# Designing a nanobody against a site-specific integrase

The target is a site-specific integrase from Anaerotignum sp., possibly a single domain of it.

Target sequence: MKEIRLTAESINTFLQKKTEDGNKPETITEYRRILLALRKWMLPDTALQKETLQQWKIYMQSEGILAVRTINRRLTAVNQFLDFAGERNWQVSCIRLEEKQF

Starting nanobody, numbered sequentially along the chain: QVQLQESGGGLVQAGGSLRLSCAASGYLSDLAMVGWYRQAPGKEREFVAAILSGGSTFYADSVKGRFTISRDNAKNTVYLQMNSLKPEDTAVYYCAAKPLRGGGSTYWGQGTQVTVSS

Here is the predicted structure of the unmutated complex.
């Protein structure tokens, strides 16, 4: 079974690919910050699981600090990493922007 | 704040078994992840096993097939069943948890000693 970890190496390899694809430096910086934020939230030295991303989505919503657009930007970045890592089936849907807002 | 209390450590002969318990002060379903780590004298802390609130598990290569992590929501406890113990499993074992909500900090227990004699 393929194991997916957010290591310095895996993050840097993904970001190098995104650079080669023509993404701007500020976009690369944002991807790195997002992936590091997910890693910091996880227990140390653990691998990603499908459930991990669903839990992180719940966590970010429950904190009430980040705007929905920001949460969705973070989820989109992680979904791109998952696509790069070959696990599109683990991708997490974004929060629907048409939901009632208060 | 989540409080974690480990128990079940002790002295055991090689080849023997122990079950460690990690009792949480809150509901286990409010913890995104619960894991076990261990640290032998003079060594860095290392990952042993983790279980997510939905039941997904994963293990370090060194313990696969010998250790099993499980949870019991009724007892609000996570277990580490350790079989076929080896002297190199000797360490202080720590429970760690990551809540789904509130703060994002990792909470650690105080540790329980496991000693495997040859």
């Amino acid at each position: 079974m393929k194991e997916i970890r957010l290591t310095a190496e895996s993050i840097n390899t993904f970001l190098q690919k995104k650079t080669e694809d023509g993404n701007k430096p500020e976009t690369i910086t944002e991807y790195r910050r997002i992936l590091l934020a997910l890693r910091k939230w996880m227990l140390p030295d653990t691998a990603l699981q499908k459930e991990t991303l669903q839990q992180w989505k719940i966590y970010m919503q429950s904190e009430g600090i980040l705007a929905v657009r920001t949460i969705n930007r973070r989820l989109t970045a992680v979904n791109q990493f998952l696509d790069f890592a070959g696990e599109r089936n683990w991708q997490v849907s974004c929060i629907r922007l048409e939901e009632k807002q208060f | 704040q989540v409080q974690l209390q480990e128990s079940g450590g002790g002295l055991v002969q090689a080849g023997g078994s122990l079950r460690l318990s990690c009792a949480a002060s809150g509901y286990l379903s409010d913890l995104a992840m619960v894991g076990w780590y261990r640290q032998a004298p003079g060594k860095e802390r290392e990952f042993v096993a983790a279980i997510l609130s939905g039941g997904s598990t994963f293990y370090a290569d060194s313990v696969k097939g010998r250790f099993t992590i499980s949870r019991d929501n009724a007892k609000n406890t996570v277990y580490l069943q350790m079989n076929s113990l080896k002297p190199e499993d000797t360490a202080v074992y720590y429970c760690a948890a990551k809540p789904l909500r509130g703060g994002g900090s990792t909470y650690w227990g105080q540790g329980t000693q496991v000693t495997v004699s040859s």

All structures and outcomes here are computed predictions, with no experiment behind them.

## 1. Position 35 in CDR1

Does swapping the nanobody's Gly35 to Trp cost any binding? Yes, predicted binding drops. Glycine only grazes the target's Leu43, while tryptophan presses against target Trp41 and Leu43 and hydrogen-bonds to Gln55. However, the nanobody docks differently, suggesting that the ring does not fit the original arrangement.

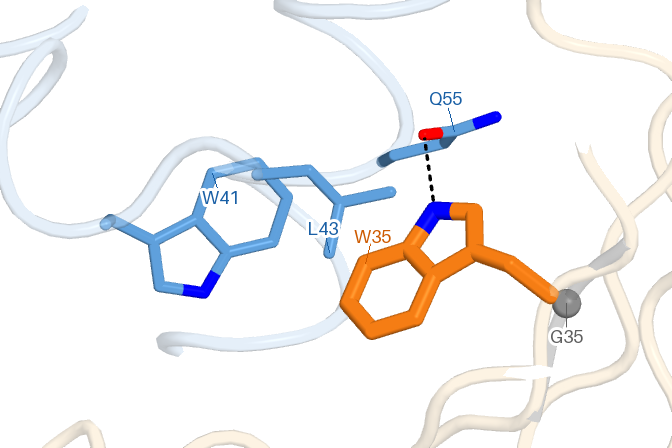
Gly35 to Trp near target Trp41, Leu43 and Gln55, with the old binder overlaid on the new pose (old side chain gray, new orange, target blue). Here and below, any dashes link polar atoms that lie close in one sampled model; the text goes by what most predictions agree on, which may be fewer bonds.

## 2. Positions 34 and 96

Would a variant with Val34 to Ile and Ala96 to Ile outcompete the parent sequence? No, it is predicted to lose. Ile96 gains hydrophobic contact with target Leu43, but Ile34 makes no lasting contact. The nanobody's Lys98 also loses Leu43 and its hydrogen bond to the target's Lys40 backbone.

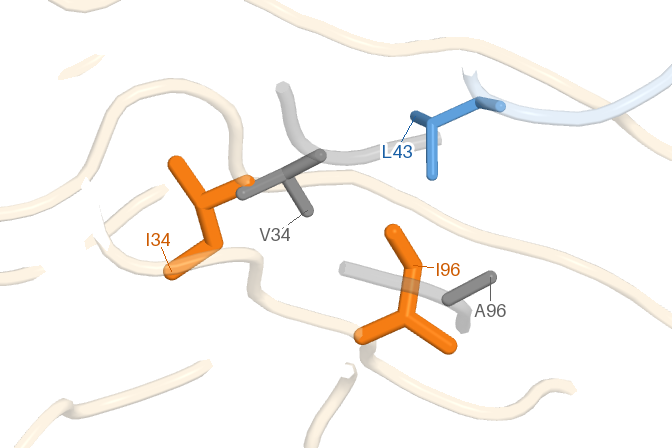
Val34 to Ile and Ala96 to Ile, with target Leu43.

## 3. Positions 100 and 102 in CDR3

In which direction do Leu100 to Ala and Gly102 to Arg push binding? Nowhere, by prediction. Leucine's packing against target Gln55 and Ile58 fades, and position 102 loses its backbone hydrogen bond to target Glu63. The contacts do not explain why this is tolerated.

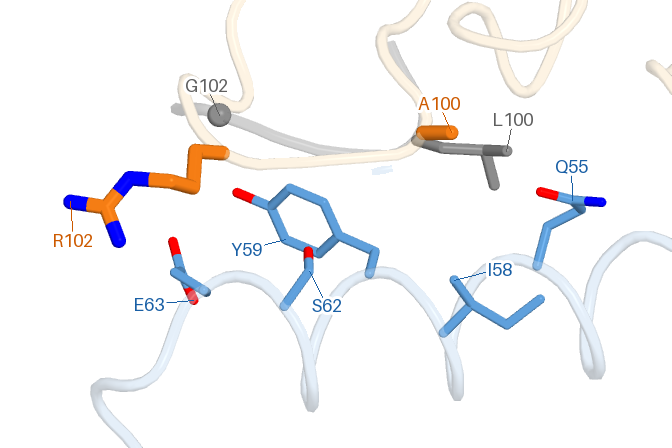
Leu100 to Ala and Gly102 to Arg, with target Gln55, Ile58 and Glu63.

## 4. Position 55 in CDR2

Does Gly55 to Lys cost anything? No, predicted binding holds. Both residues only brush the target's Glu51, so the added positive charge forms no salt bridge.

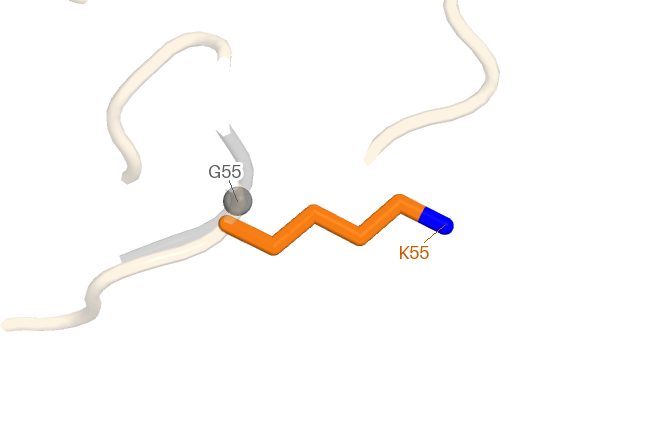
Gly55 to Lys, with no target residue close enough to draw.

## 5. Positions 97 and 102 in CDR3

Would Ala97 to Thr with Gly102 to Thr beat the parent sequence? Plausibly not, as the predictions look evenly matched. Position 97 still just skims target Leu43. Position 102 loses its bond to target Glu63, while the backbone of nanobody Thr57 gains one to target Gln49.

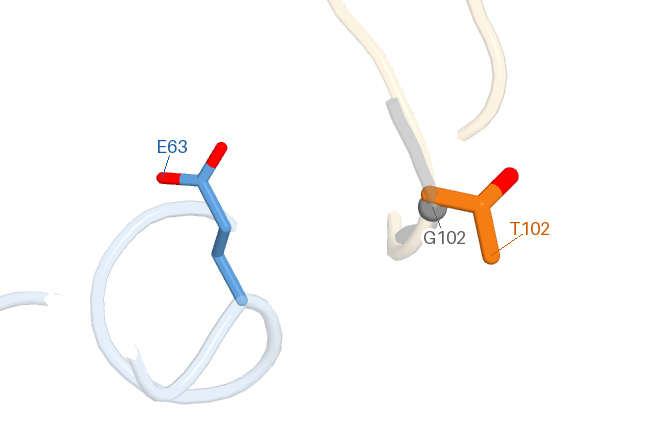
Gly102 to Thr, with target Glu63.

## 6. Position 101 in CDR3

Which way does Arg101 to His move binding? It stays put in the model. Histidine keeps arginine's contact with target Ser62 and adds a hydrogen bond, but neighbouring Leu100 slips off target Gln55. The two effects may cancel.

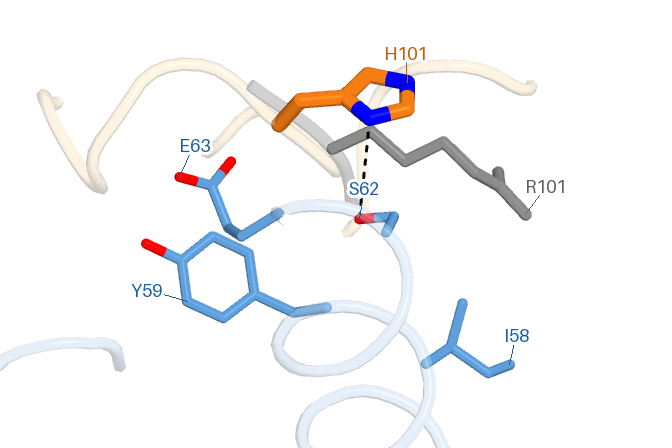
Arg101 to His, with target Ile58, Tyr59, Ser62 and Glu63.

## 7. Positions 35 and 54

Do Gly35 to Asp and Gly54 to Ser cost any binding? Yes, the predicted loss is large, and no reliable docking emerges. In the parent sequence, Gly35 lies near target Leu43 and Gly54's backbone bonds to target Glu51. A charge beside leucine could be costly, but either swap may be responsible.

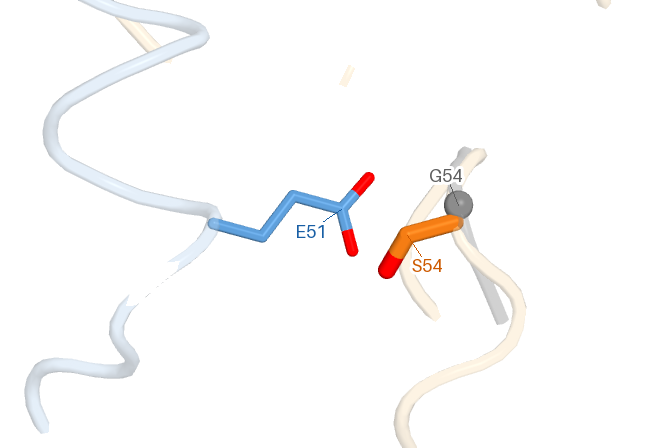
Gly54 to Ser near target Glu51, with the variant overlaid on the earlier pose.

## 8. Position 35 in CDR1

Would the Gly35 to Tyr variant outcompete the parent sequence? No, it is expected to lose. Tyrosine leans on target Leu43, but the pose shifts. Nanobody Met33 loses Leu43, and framework Tyr37 loses its bond to the target's Pro44 backbone. As with tryptophan, there seems to be too little room.

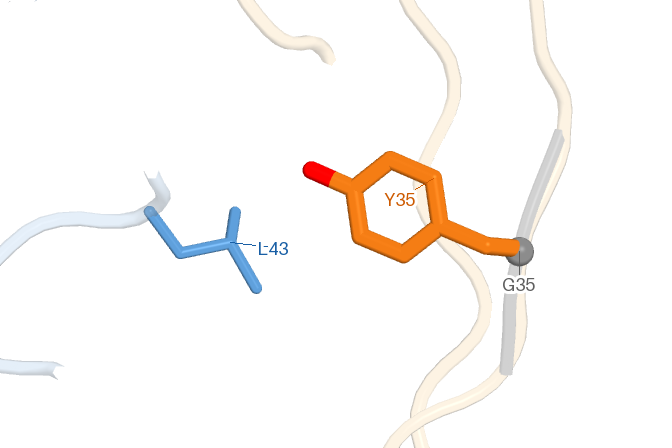
Gly35 to Tyr near target Leu43, with the old binder overlaid on the new pose.

## 9. Position 52 in CDR2

In which direction does Leu52 to Arg push binding? Neither way, by prediction. Leucine rests against the target's helical Glu51, Thr52 and Gln55. Arginine stays against Glu51 and hydrogen-bonds to target Gln49, Thr52 and the Ala47 backbone, while nanobody Gly54 loses its Glu51 bond. This polar patch apparently accepts either chemistry.

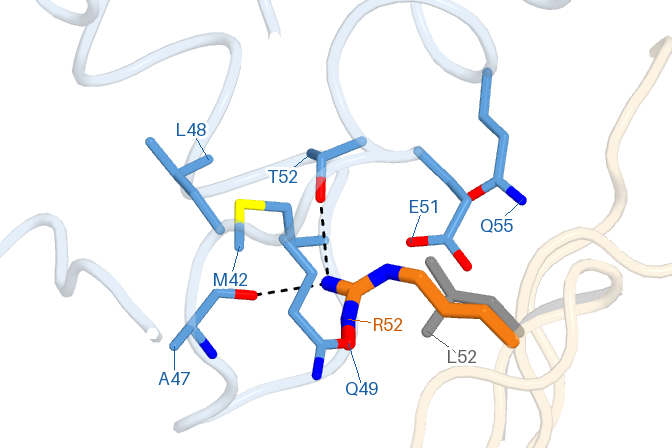
Leu52 to Arg, with target Ala47, Gln49, Glu51, Thr52 and Gln55.

## 10. Positions 99 and 103 in CDR3

Do Pro99 to Lys and Gly103 to Ser cost anything? No, predicted binding improves, and this variant becomes the parent sequence. Position 99 remains at the fringe of target Trp41. Position 103 gives up its backbone bond to target Glu63, while the backbone of nanobody Gly104 gains one to target Tyr59. The loop may settle better, though this step cannot separate the swaps.

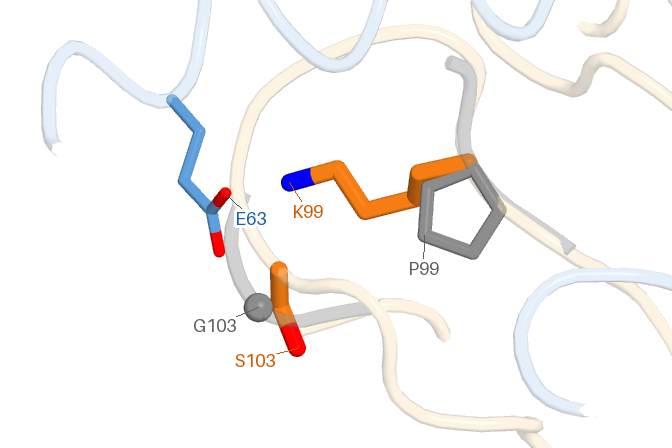
Pro99 to Lys and Gly103 to Ser, with target Glu63.

## 11. Positions 56 and 99

Would Ser56 to Lys with Lys99 to Ile beat the parent sequence? No, it is predicted to fall behind. Position 56 trades a faint contact with target Glu51 for packing against Gln49, and position 99 loses its light touch on target Trp41. These small changes offer no clear explanation.

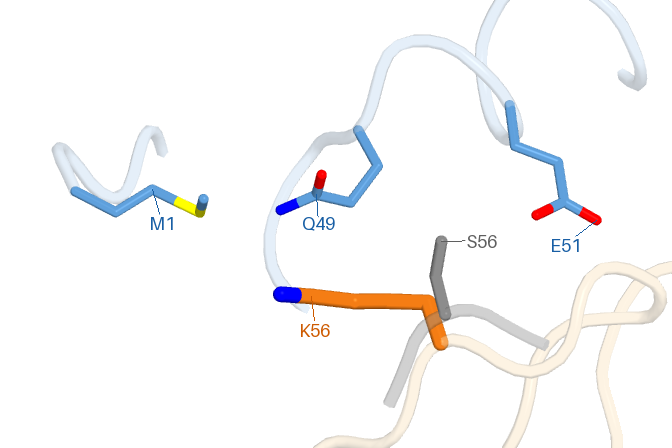
Ser56 to Lys, with target Gln49 and Glu51.

## 12. Positions 32 and 34 in CDR1

Which way do Ala32 to Leu and Val34 to Phe move binding? Sharply downward, in the model. Leu32 still sits against target Trp41 and Gln55 but loses alanine's backbone bond to Gln55. Phe34, like valine, hardly reaches target Leu43. The added bulk may displace CDR1.

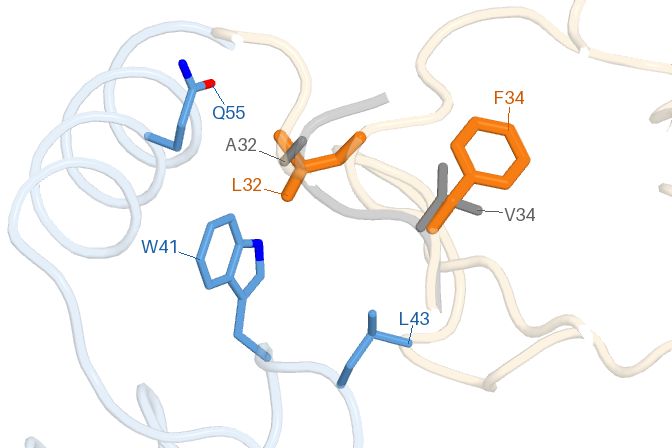
Ala32 to Leu and Val34 to Phe, with target Trp41, Leu43 and Gln55.

## 13. Position 104 in CDR3

Does Gly104 to Asp cost any binding? No, predicted binding holds. The backbone bond to target Tyr59 disappears, and aspartate only brushes that residue and Trp41, so the bond seems dispensable here.

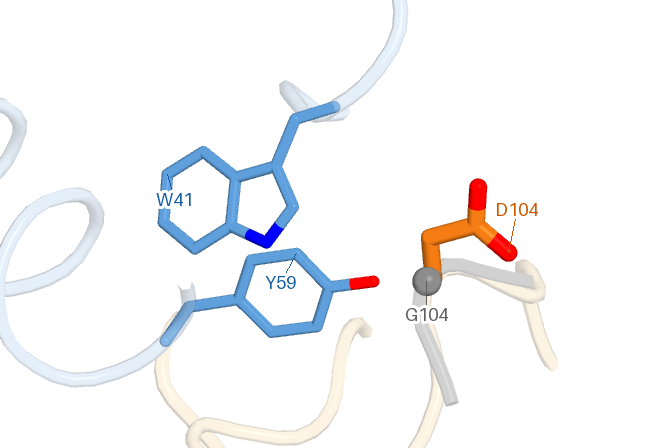
Gly104 to Asp, with target Trp41 and Tyr59.

## 14. Positions 100 and 101 in CDR3

Would Leu100 to His with Arg101 to Tyr outcompete the parent sequence? No, it is predicted to lose badly. The old pair lies against target Gln55, Ile58 and Ser62, whereas both rings make only glancing contacts. Nanobody Ala32 also loses its backbone bond to Gln55, so the disturbance appears to reach CDR1.

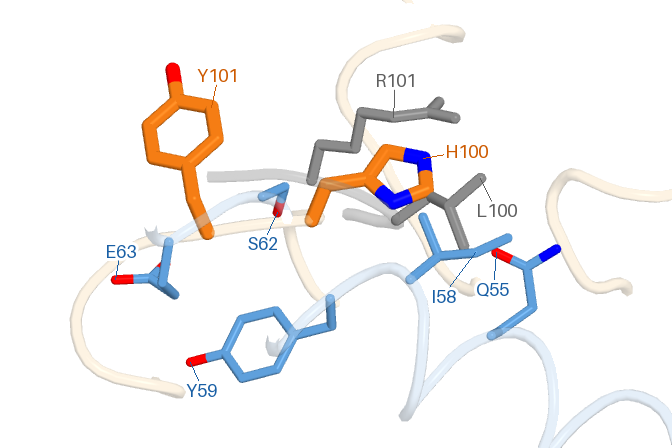
Leu100 to His and Arg101 to Tyr, with target Gln55, Ile58, Tyr59, Ser62 and Glu63.

## 15. Position 103 in CDR3

In which direction does Ser103 to Gly push binding? Downward, by prediction. Glycine regains its backbone bond to target Glu63, but nanobody Gly104 and Ser53 lose their bonds to target Tyr59 and Glu51. This reversal shows that Ser103 contributes, perhaps by restraining the loop, since it scarcely meets the target.

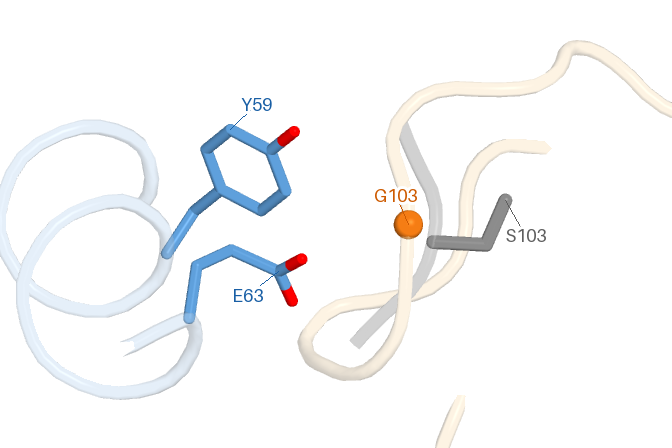
Ser103 to Gly, with target Tyr59 and Glu63.

## 16. Positions 59 and 100

Do nanobody Tyr59 to Phe and Leu100 to Val cost anything? Yes, predicted binding falls steeply. Position 59 stays marginal to target Glu3. The shorter valine loses close contact with target Gln55 and Ile58, and nanobody Ala32 loses its Gln55 bond. Alanine at 100 was tolerated in step 3, so shortening alone is an incomplete explanation.

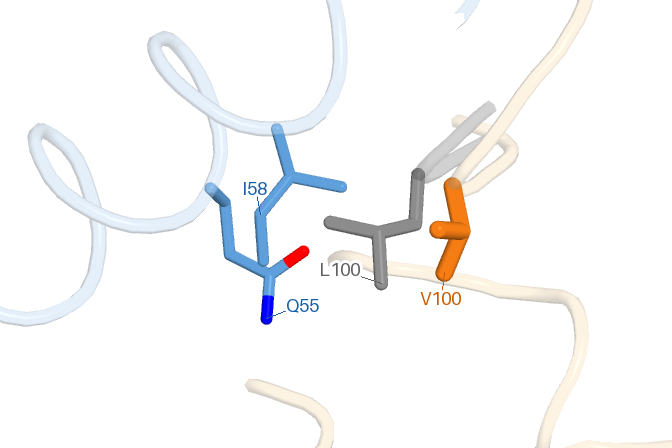
Leu100 to Val, with target Gln55 and Ile58.

## 17. Position 32 in CDR1

Would the Ala32 to Ser variant beat the parent sequence? No, it is expected to lose. Serine keeps the contact with target Trp41 and the backbone bond to Gln55, but no longer nestles against Gln55. A nonpolar methyl probably suits this spot better than a hydroxyl.

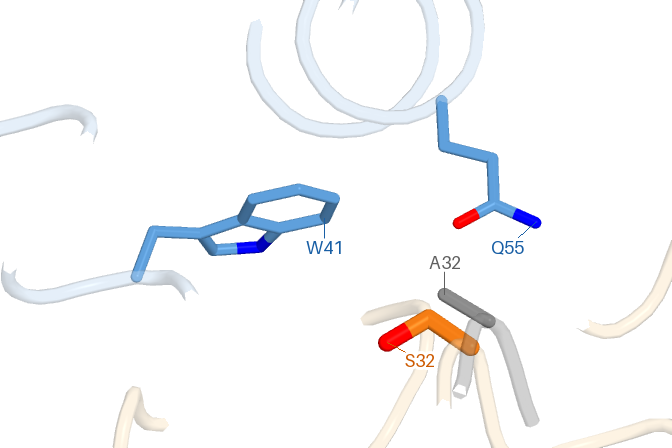
Ala32 to Ser, with target Trp41 and Gln55.

## 18. Position 58 in CDR2

Which way does Phe58 to Asp move binding? Upward, in the model, and the swap joins the parent sequence. Phenylalanine lies against the target's loop residues Thr46 and Gln49. Aspartate instead forms a salt bridge with target Arg5 and hydrogen-bonds to the Ala47 backbone. These gains apparently outweigh repulsion from the target's nearby Glu3.

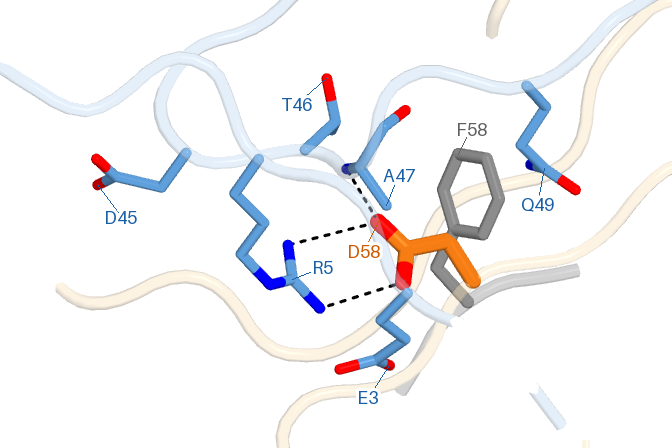
Phe58 to Asp, with target Glu3, Arg5, Thr46, Ala47 and Gln49.

## 19. Positions 59 and 98

Do nanobody Tyr59 to Leu and Lys98 to Arg cost any binding? Yes, the predicted loss is large, with no dependable pose. In the parent sequence, Tyr59 only skirts target Glu3 and Arg5, while Lys98 lies along target Trp41 and Leu43 and bonds to Trp41's backbone. Arginine's broader head may not fit, though neither swap is tested alone.

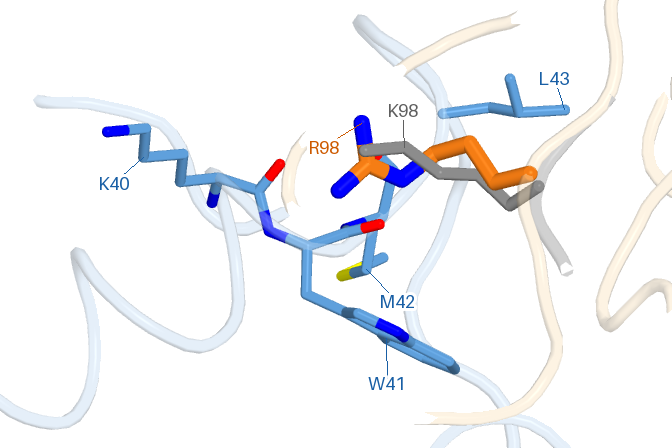
Lys98 to Arg near target Lys40, Trp41, Met42 and Leu43, with the variant overlaid on the earlier pose.

## What the target wants

The best design comes from step 18 and carries Phe58 to Asp, Pro99 to Lys and Gly103 to Ser. Its predicted binding is far better than the starting nanobody's, and its modelled interface is confident.

Final sequence: QVQLQESGGGLVQAGGSLRLSCAASGYLSDLAMVGWYRQAPGKEREFVAAILSGGSTDYADSVKGRFTISRDNAKNTVYLQMNSLKPEDTAVYYCAAKKLRGSGSTYWGQGTQVTVSS

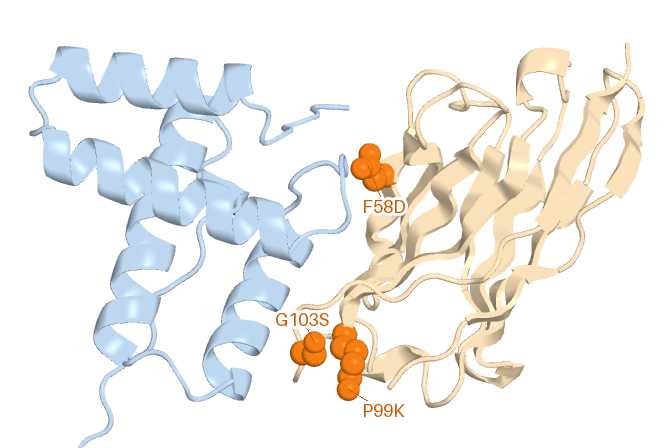
The final complex, with the target pale blue, the nanobody pale orange and changed side chains as orange spheres.

At the target's hydrophobic Trp41 to Leu43 stretch, the predictions favor small, nonpolar Ala32, flexible Met33 and the long, slender Lys98, with glycine at 35. Framework Tyr37 and Phe47 cover target Pro44 and Thr46.

In CDR2, they favor small residues at 53, 54 and 56 that hydrogen-bond to target Glu51, leucine or arginine at 52, and aspartate at 58 facing target Arg5. In CDR3, they favor serine at 103 and keeping Leu100 against target Gln55 and Ile58, while positions 102 and 104 are more forgiving.

The predictions argue against aromatic rings at 35 and serine at 32. Paired swaps also counsel caution with bulk at 32 and 34, histidine or valine at 100, and arginine at 98. Above all, a new contact is no promise of better predicted binding when it displaces existing ones.